Fitting a nanobody to an acidic patch on CcbP

The surface this nanobody covers is a patch of helices and connecting loops, where acidic side chains surround exposed tyrosines and a few other greasy residues. It belongs to CcbP, a calcium binding protein from Anabaena. Every structure and binding effect described here comes from computation, and none has been measured.

Target sequence: MSDMELDEVRENRIKNEIIVDAMDKEDRAMGWYYYLDECLNFPFNAKWTKKGRKGTTPKEKVVEVLGMATEEECLRDMVVEVVEVDGSDEDVFTAKLSELQVLETDEETMEALADWYYWLGRGYKF

Starting nanobody: QVQLVESGGGLVQAGGSLRLSCAASGRTDSITAMGWFRQAPGKEREFVAAIMLKKGSTYYADSVKGRFTISRDNAKNTVYLQMNSLKPEDTAVYYCAANVNKGYYPGREGYYDYWGQGTQVTVSS

Computed backbone of the complex, before any changes:
Amino acid sequence: MSDMELDEVRENRIKNEIIVDAMDKEDRAMGWYYYLDECLNFPFNAKWTKKGRKGTTPKEKVVEVLGMATEEECLRDMVVEVVEVDGSDEDVFTAKLSELQVLETDEETMEALADWYYWLGRGYKF
Amino acid sequence: QVQLVESGGGLVQAGGSLRLSCAASGRTDSITAMGWFRQAPGKEREFVAAIMLKKGSTYYADSVKGRFTISRDNAKNTVYLQMNSLKPEDTAVYYCAANVNKGYYPGREGYYDYWGQGTQVTVSS
Repeated sequence: MSDMELDEVRENRIKNEIIVDAMDKEDRAMGWYYYLDECLNFPFNAKWTKKGRKGTTPKEKVVEVLGMATEEECLRDMVVEVVEVDGSDEDVFTAKLSELQVLETDEETMEALADWYYWLGRGYKF
Repeated sequence: QVQLVESGGGLVQAGGSLRLSCAASGRTDSITAMGWFRQAPGKEREFVAAIMLKKGSTYYADSVKGRFTISRDNAKNTVYLQMNSLKPEDTAVYYCAANVNKGYYPGREGYYDYWGQGTQVTVSS
């Protein structure tokens, strides 16, 4: 999906709720950070796709998304803390939301993630 | 309209504890976030803590993390700030604030539409 069709409901939510009164790129990033931190119901499962070396099959893992990363880590992108499902490794690591395909979860979480993927699909910048 | 009334301030020895309360009245069903700010003499007002009322997510200034806890009593529309391990530098007037407009930046003073009158906290050596 290279482009996202205009969605007036999401445009209004972004303008009037998520980044309302933002004065600069950091304000816009923090508007998104706090919106997602409030409206995503952690934890939820997602498929994480990490590109491998050129000429190899992309790697896919099922991860559990535990929460947003720190504010500082989210100044340029929305980043989450994840852990591999069924792995022997218990370490938490970070992934960009753009690297995730969300598996079945509650409607509120799906709607908030759809807003973020809409923002990305429209090519908007902070 | 929303009205905010702080209480619980006072004089306390360093290392001690206080619990501040902020009672909201009026059109409280429109409040999306409540927070605490503080202002020491000669300084700008600074963020202390906030709670987003939908999910109860909490946020803290670095200077108070681990020592202060914000919480809410939904039945009374009251927000609390439990302040432990108090230091002389915590001395300030503490203000309760509420956001009724849509927005998601709880540490930014400009997002709060309503403010209380403030309550004095003094921490002695």

Numbering runs sequentially along each chain, without a special antibody scheme. The nanobody reaches the target mainly through CDR2 and CDR3, two of its three binding loops. A script picks the mutations, all in the nanobody, and each candidate is built on and compared with the current lead, initially the starting design.

Problem: What happens with A33I in CDR1 and K102V in CDR3?

Solution: Predicted affinity decreases. Neither residue at 33 holds a steady contact. Lys102 rests against the target's Glu17, whereas valine only grazes it and its neighbors. The nanobody's Tyr111 settles against target Asp21, but its Ser57 loses a hydrogen bond to target Glu38.

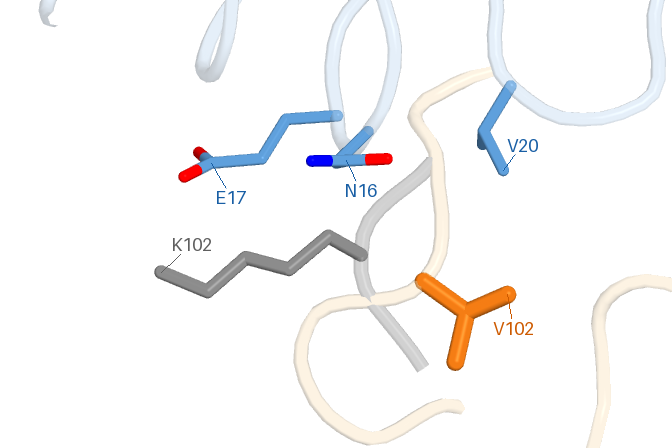
K102V near target Asn16, Glu17 and Val20, with the old side chain gray, the new one orange and target residues blue. The close-ups each come from a single predicted structure, whose polar contacts are dashed; the text goes by what most predictions agree on, which may be fewer bonds.

Problem: How does S57L in CDR2 fare with Y111W in CDR3?

Solution: The candidate scores below the current lead. It has no reliable modelled pose, so its contacts are unknown. Leucine cannot make Ser57's hydrogen bond to target Glu38, and tryptophan adds bulk where Tyr111 only brushes the target's Val20 to Ala22 loop. Either could matter.

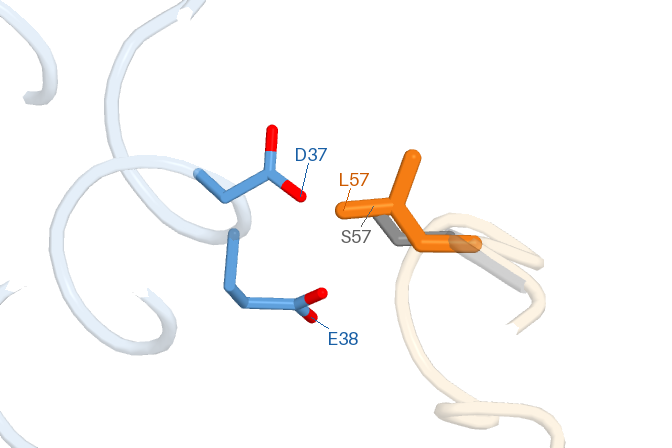
S57L beside target Asp37 and Glu38.

Problem: What about K102V with Y105V, both in CDR3?

Solution: Predicted affinity decreases sharply, and no dependable pose emerges. Besides changing the contact with target Glu17, this pair removes Tyr105's ring from target Asp27, Met30 and Tyr34. Valine is probably too short to cover that area.

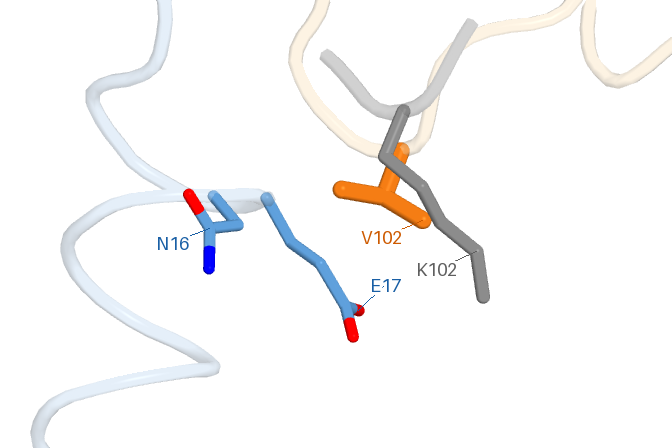
K102V laid onto the earlier design's pose, near target Asn16 and Glu17.

Problem: How does CDR3 take Y104K and P106Y?

Solution: The pair is computed to be strongly unfavorable, with no trustworthy placement. Tyr104 nestles among the target's Glu17, Tyr34, Tyr35 and Glu38, and Pro106 leans on the same Tyr34. Lysine suits the acids but lacks a flat face for the rings, while losing proline may loosen the loop.

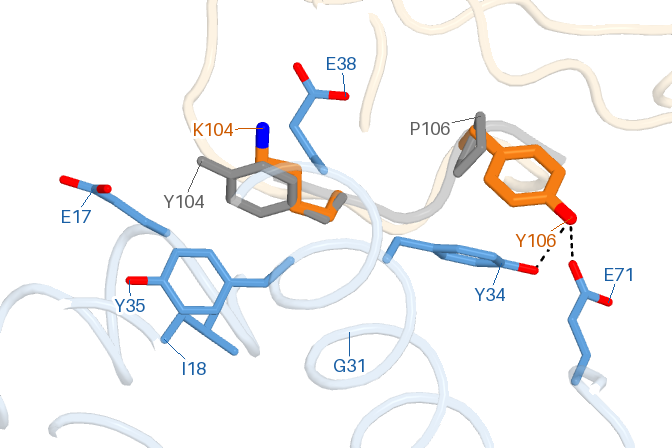
Y104K and P106Y with target residues including Glu17, Tyr34, Tyr35 and Glu38.

Problem: And if P106Y accompanies K102A?

Solution: This candidate scores below the current lead, its pose uncertain. Alanine offers target Glu17 less surface than lysine does, and tyrosine may be too bulky for proline's spot against target Tyr34.

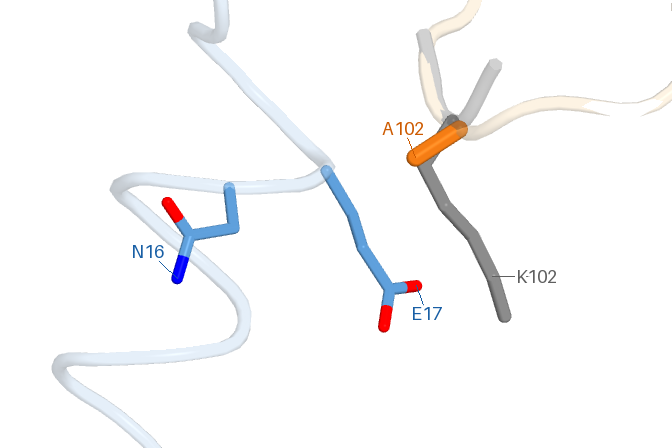
K102A near target Asn16 and Glu17.

Problem: What do Y104K and R108T in CDR3 do together?

Solution: There is a large decrease in predicted affinity, and the complex cannot be modelled with confidence. Tyr104's ring goes, as does Arg108, which forms a salt bridge with target Asp27 and a hydrogen bond to the backbone of target Asp21. Threonine has neither the charge nor the reach of arginine.

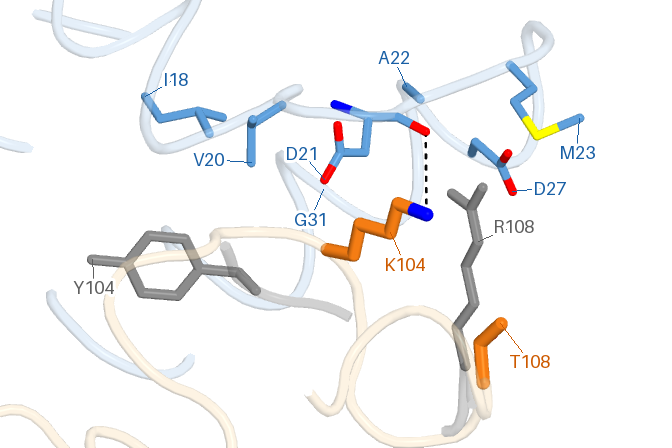
Y104K and R108T with target residues including Ile18, Asp21, Asp27 and Gly31.

Problem: How about R108Q with Y111H?

Solution: The candidate scores far below the current lead, without a clear pose. Glutamine can donate hydrogen bonds but cannot replace the salt bridge to target Asp27. Since Tyr111 makes only glancing contact, the lost arginine is the likelier cause.

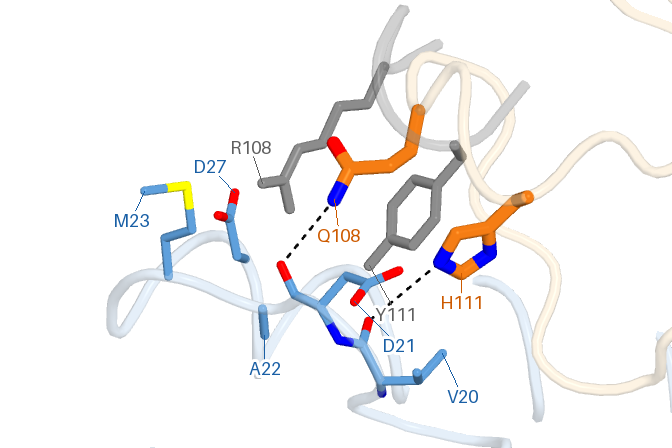
R108Q and Y111H by the target's Val20 to Met23 stretch and Asp27.

Problem: What follows from K54Y and Y59L in CDR2?

Solution: Together they are computed to be very unfavorable, leaving the binding mode unresolved. Lys54 forms a salt bridge with target Glu108, while Tyr59 lies against target Tyr34 and Asp37 and hydrogen bonds to the latter. The replacements lack the charge and the hydroxyl, respectively, which may explain the result.

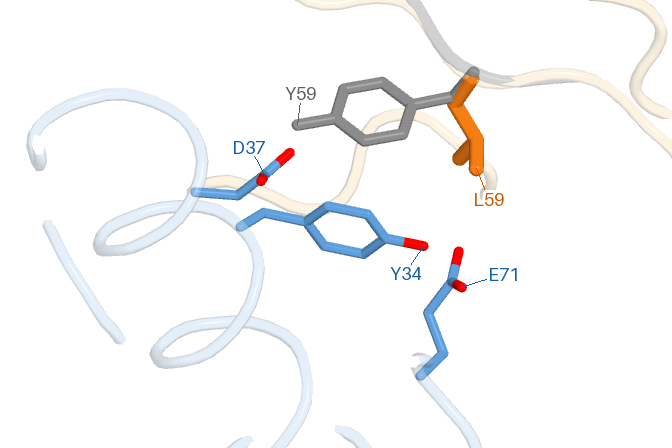
Y59L laid onto the earlier design's pose, near target Tyr34, Asp37 and Glu71.

Problem: What if T32R in CDR1 joins K102V?

Solution: Predicted affinity increases, and this candidate becomes the current lead. Val102 sits against target Glu17 as lysine did, and neither residue at 32 makes a lasting contact, so the contacts do not explain the gain. Arginine may be drawn to the acidic surface from a distance. Both mutations carry forward.

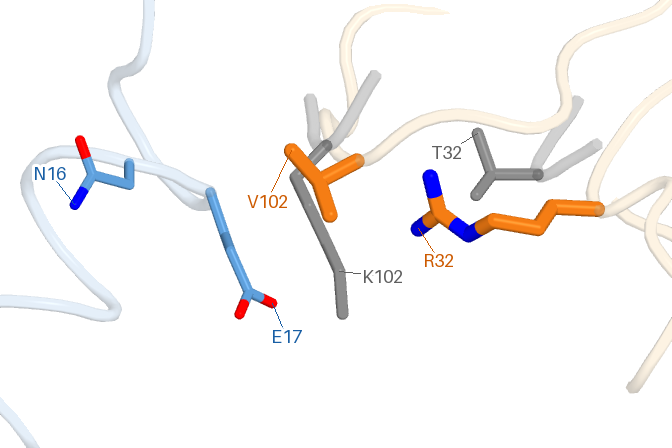
K102V and T32R with target Asn16 and Glu17.

Problem: How do S57G and Y105W perform?

Solution: They bring a steep decrease in predicted affinity and no convincing pose. Glycine removes the hydroxyl that bonds to target Glu38. Tryptophan keeps position 105 aromatic, but may fit poorly against target Asp27, Met30 and Tyr34.

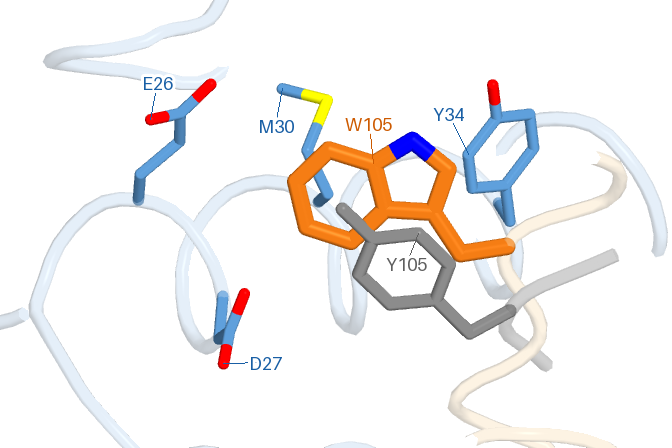
Y105W near target Glu26, Asp27, Met30 and Tyr34.

Problem: What about Y104F and Y105I side by side?

Solution: The candidate scores below the current lead, and the nanobody shifts position. Phe104 leaves tyrosine's niche and only skims target Met30 and Tyr34, while Ile105 keeps its predecessor's partners and adds target Gly31. Nanobody Lys54, Val102 and Tyr111 find new contacts, but Tyr59 stops pressing on target Asp37. The tyrosine hydroxyls may help set the original pose.

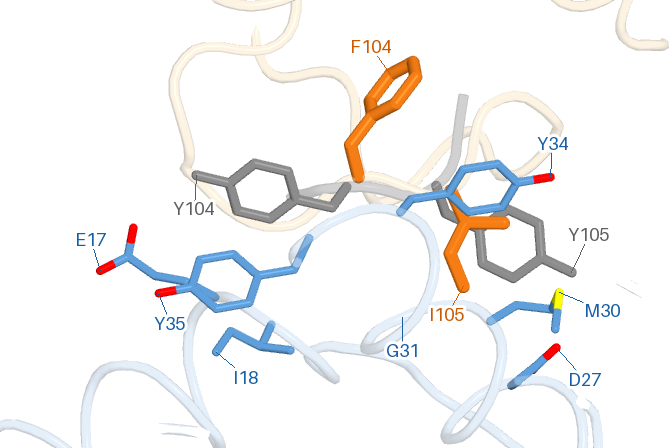
Y104F and Y105I with target residues including Glu17, Met30, Gly31 and Tyr34.

Problem: What comes of Y59R with P106V?

Solution: The combination is computed to be unfavorable. Arg59 retains tyrosine's contact with target Tyr34 and forms salt bridges with target Asp37 and Glu71, but Val106 loses proline's hold on that Tyr34. Exposed salt bridges compete with water and may not repay the lost packing.

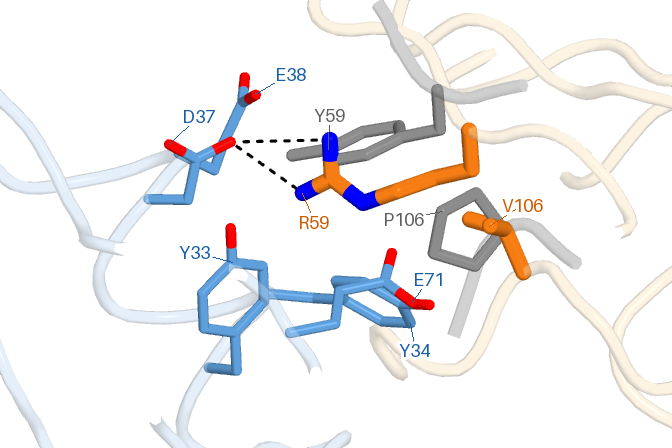
Y59R and P106V with target residues including Tyr34, Asp37 and Glu71.

Problem: How does CDR3 respond to G103S and Y104W?

Solution: Predicted affinity decreases greatly, with no reliable pose. Gly103 passes lightly over target Glu17 and Val20 and may allow a backbone turn that serine resists. Tryptophan might also crowd Tyr104's niche by target Tyr34 and Tyr35.

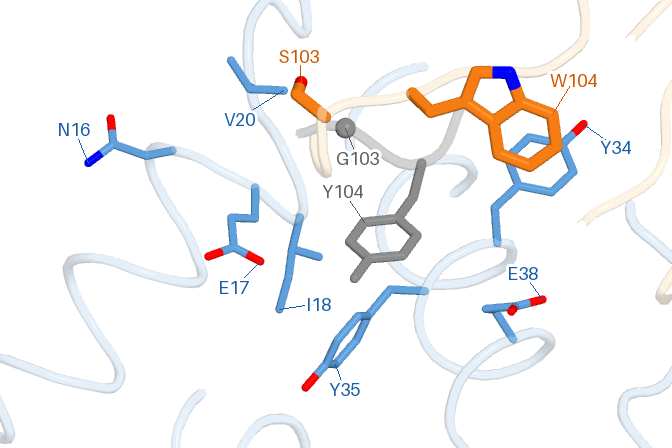
Y104W and G103S laid onto the earlier design's pose, with target residues including Glu17, Val20, Tyr34 and Tyr35.

Problem: What is the effect of S57R with G103E?

Solution: This candidate scores far below the current lead and cannot be confidently placed. Arginine replaces the small hydrogen bond partner of target Glu38. Glutamate at 103 brings bulk and negative charge near target Glu17, a plausible source of repulsion.

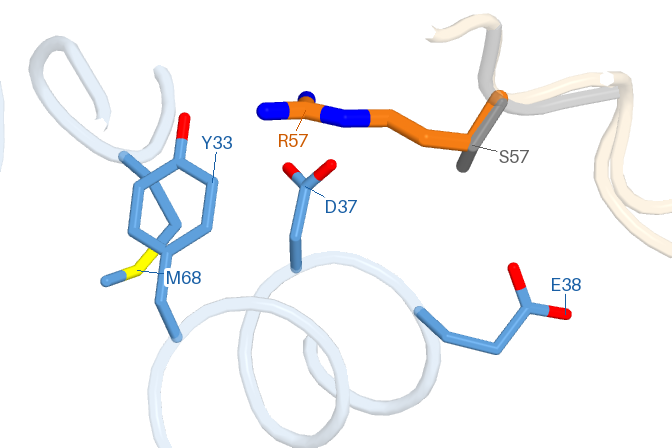
S57R laid onto the earlier design's pose, near target Tyr33, Asp37, Glu38 and Met68.

Problem: And S57R with V102P?

Solution: Predicted affinity decreases. Arg57 trades serine's bond to target Glu38 for a salt bridge, packing and a backbone hydrogen bond with target Asp37. The nanobody's Tyr59 loses its own packing there, so the two may compete. Pro102 touches target Glu17 as valine does, though it could strain the loop.

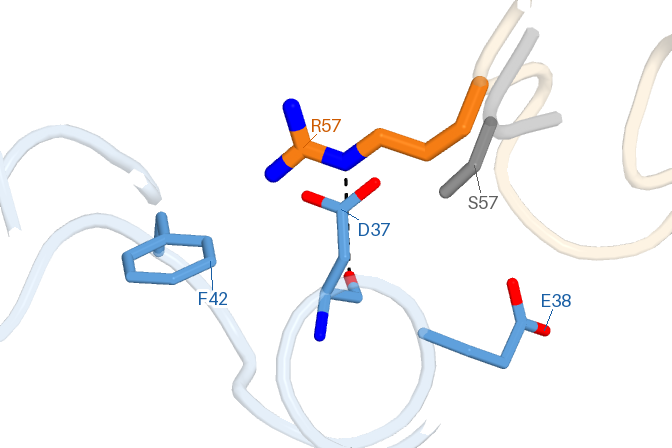
S57R near target Asp37, Glu38 and Phe42.

Problem: How do Y59G and Y105K fare?

Solution: They are computed to be highly unfavorable, and the pose is undetermined. Both original rings lie against target Tyr34. Glycine leaves a gap, and lysine, though it could pair with target Asp27, probably covers the greasy surface poorly.

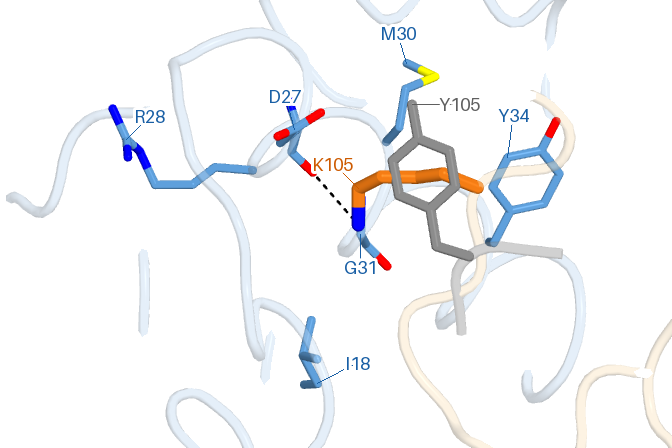
Y105K with target residues including Asp27, Met30, Gly31 and Tyr34.

Problem: What happens when A33I is paired with Y111D?

Solution: The candidate scores above the current lead, and both mutations are kept. Position 33 still has no steady contact. Tyr111 has none in the current lead either, and Asp111 lands near the like charge of target Asp21, normally a liability. Elsewhere, nanobody Arg32 gains a salt bridge with target Glu17, Tyr104 reaches target Cys39 and Tyr105 reaches target Ile19, although Tyr59 gives up packing on target Asp37. The benefit may come indirectly from the loops settling, and neither mutation can be credited alone.

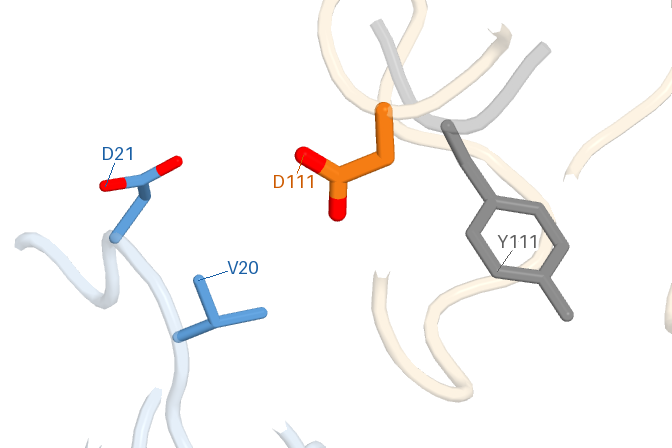
Y111D near target Val20 and Asp21.

That candidate is the best overall, carrying T32R, A33I, K102V and Y111D. Its predicted affinity is far above the starting design's, and its modelled interface is moderately confident.

Final nanobody: QVQLVESGGGLVQAGGSLRLSCAASGRTDSIRIMGWFRQAPGKEREFVAAIMLKKGSTYYADSVKGRFTISRDNAKNTVYLQMNSLKPEDTAVYYCAANVNVGYYPGREGDYDYWGQGTQVTVSS

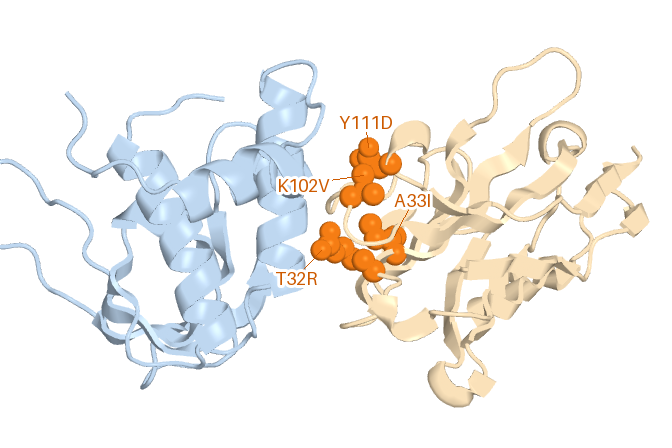
The final complex, with the target pale blue, the nanobody pale orange and side chains that differ from the start as orange spheres.

For this target, the predictions favor tyrosines at nanobody positions 59, 104 and 105 and proline at 106, all gathered around target Tyr34. Around them, they favor positive side chains facing acids: nanobody Arg32 with target Glu17, Lys54 with target Glu108, and Arg108 with target Asp27. The nanobody's Met52 and Lys55, never varied, rest on target Glu38, with Lys55 also bonding to the nearby backbone. Position 102 accepts valine in the right company, and 111 need not be aromatic.

Because the mutations come in pairs, the cautions are inferences. The predictions argue against replacing the central tyrosines, even with other aromatics, removing Pro106 or Arg108, enlarging Gly103, or swapping out Ser57. Extra salt bridges from positions 57 or 59 bring no computed gain in candidates that also lose packing.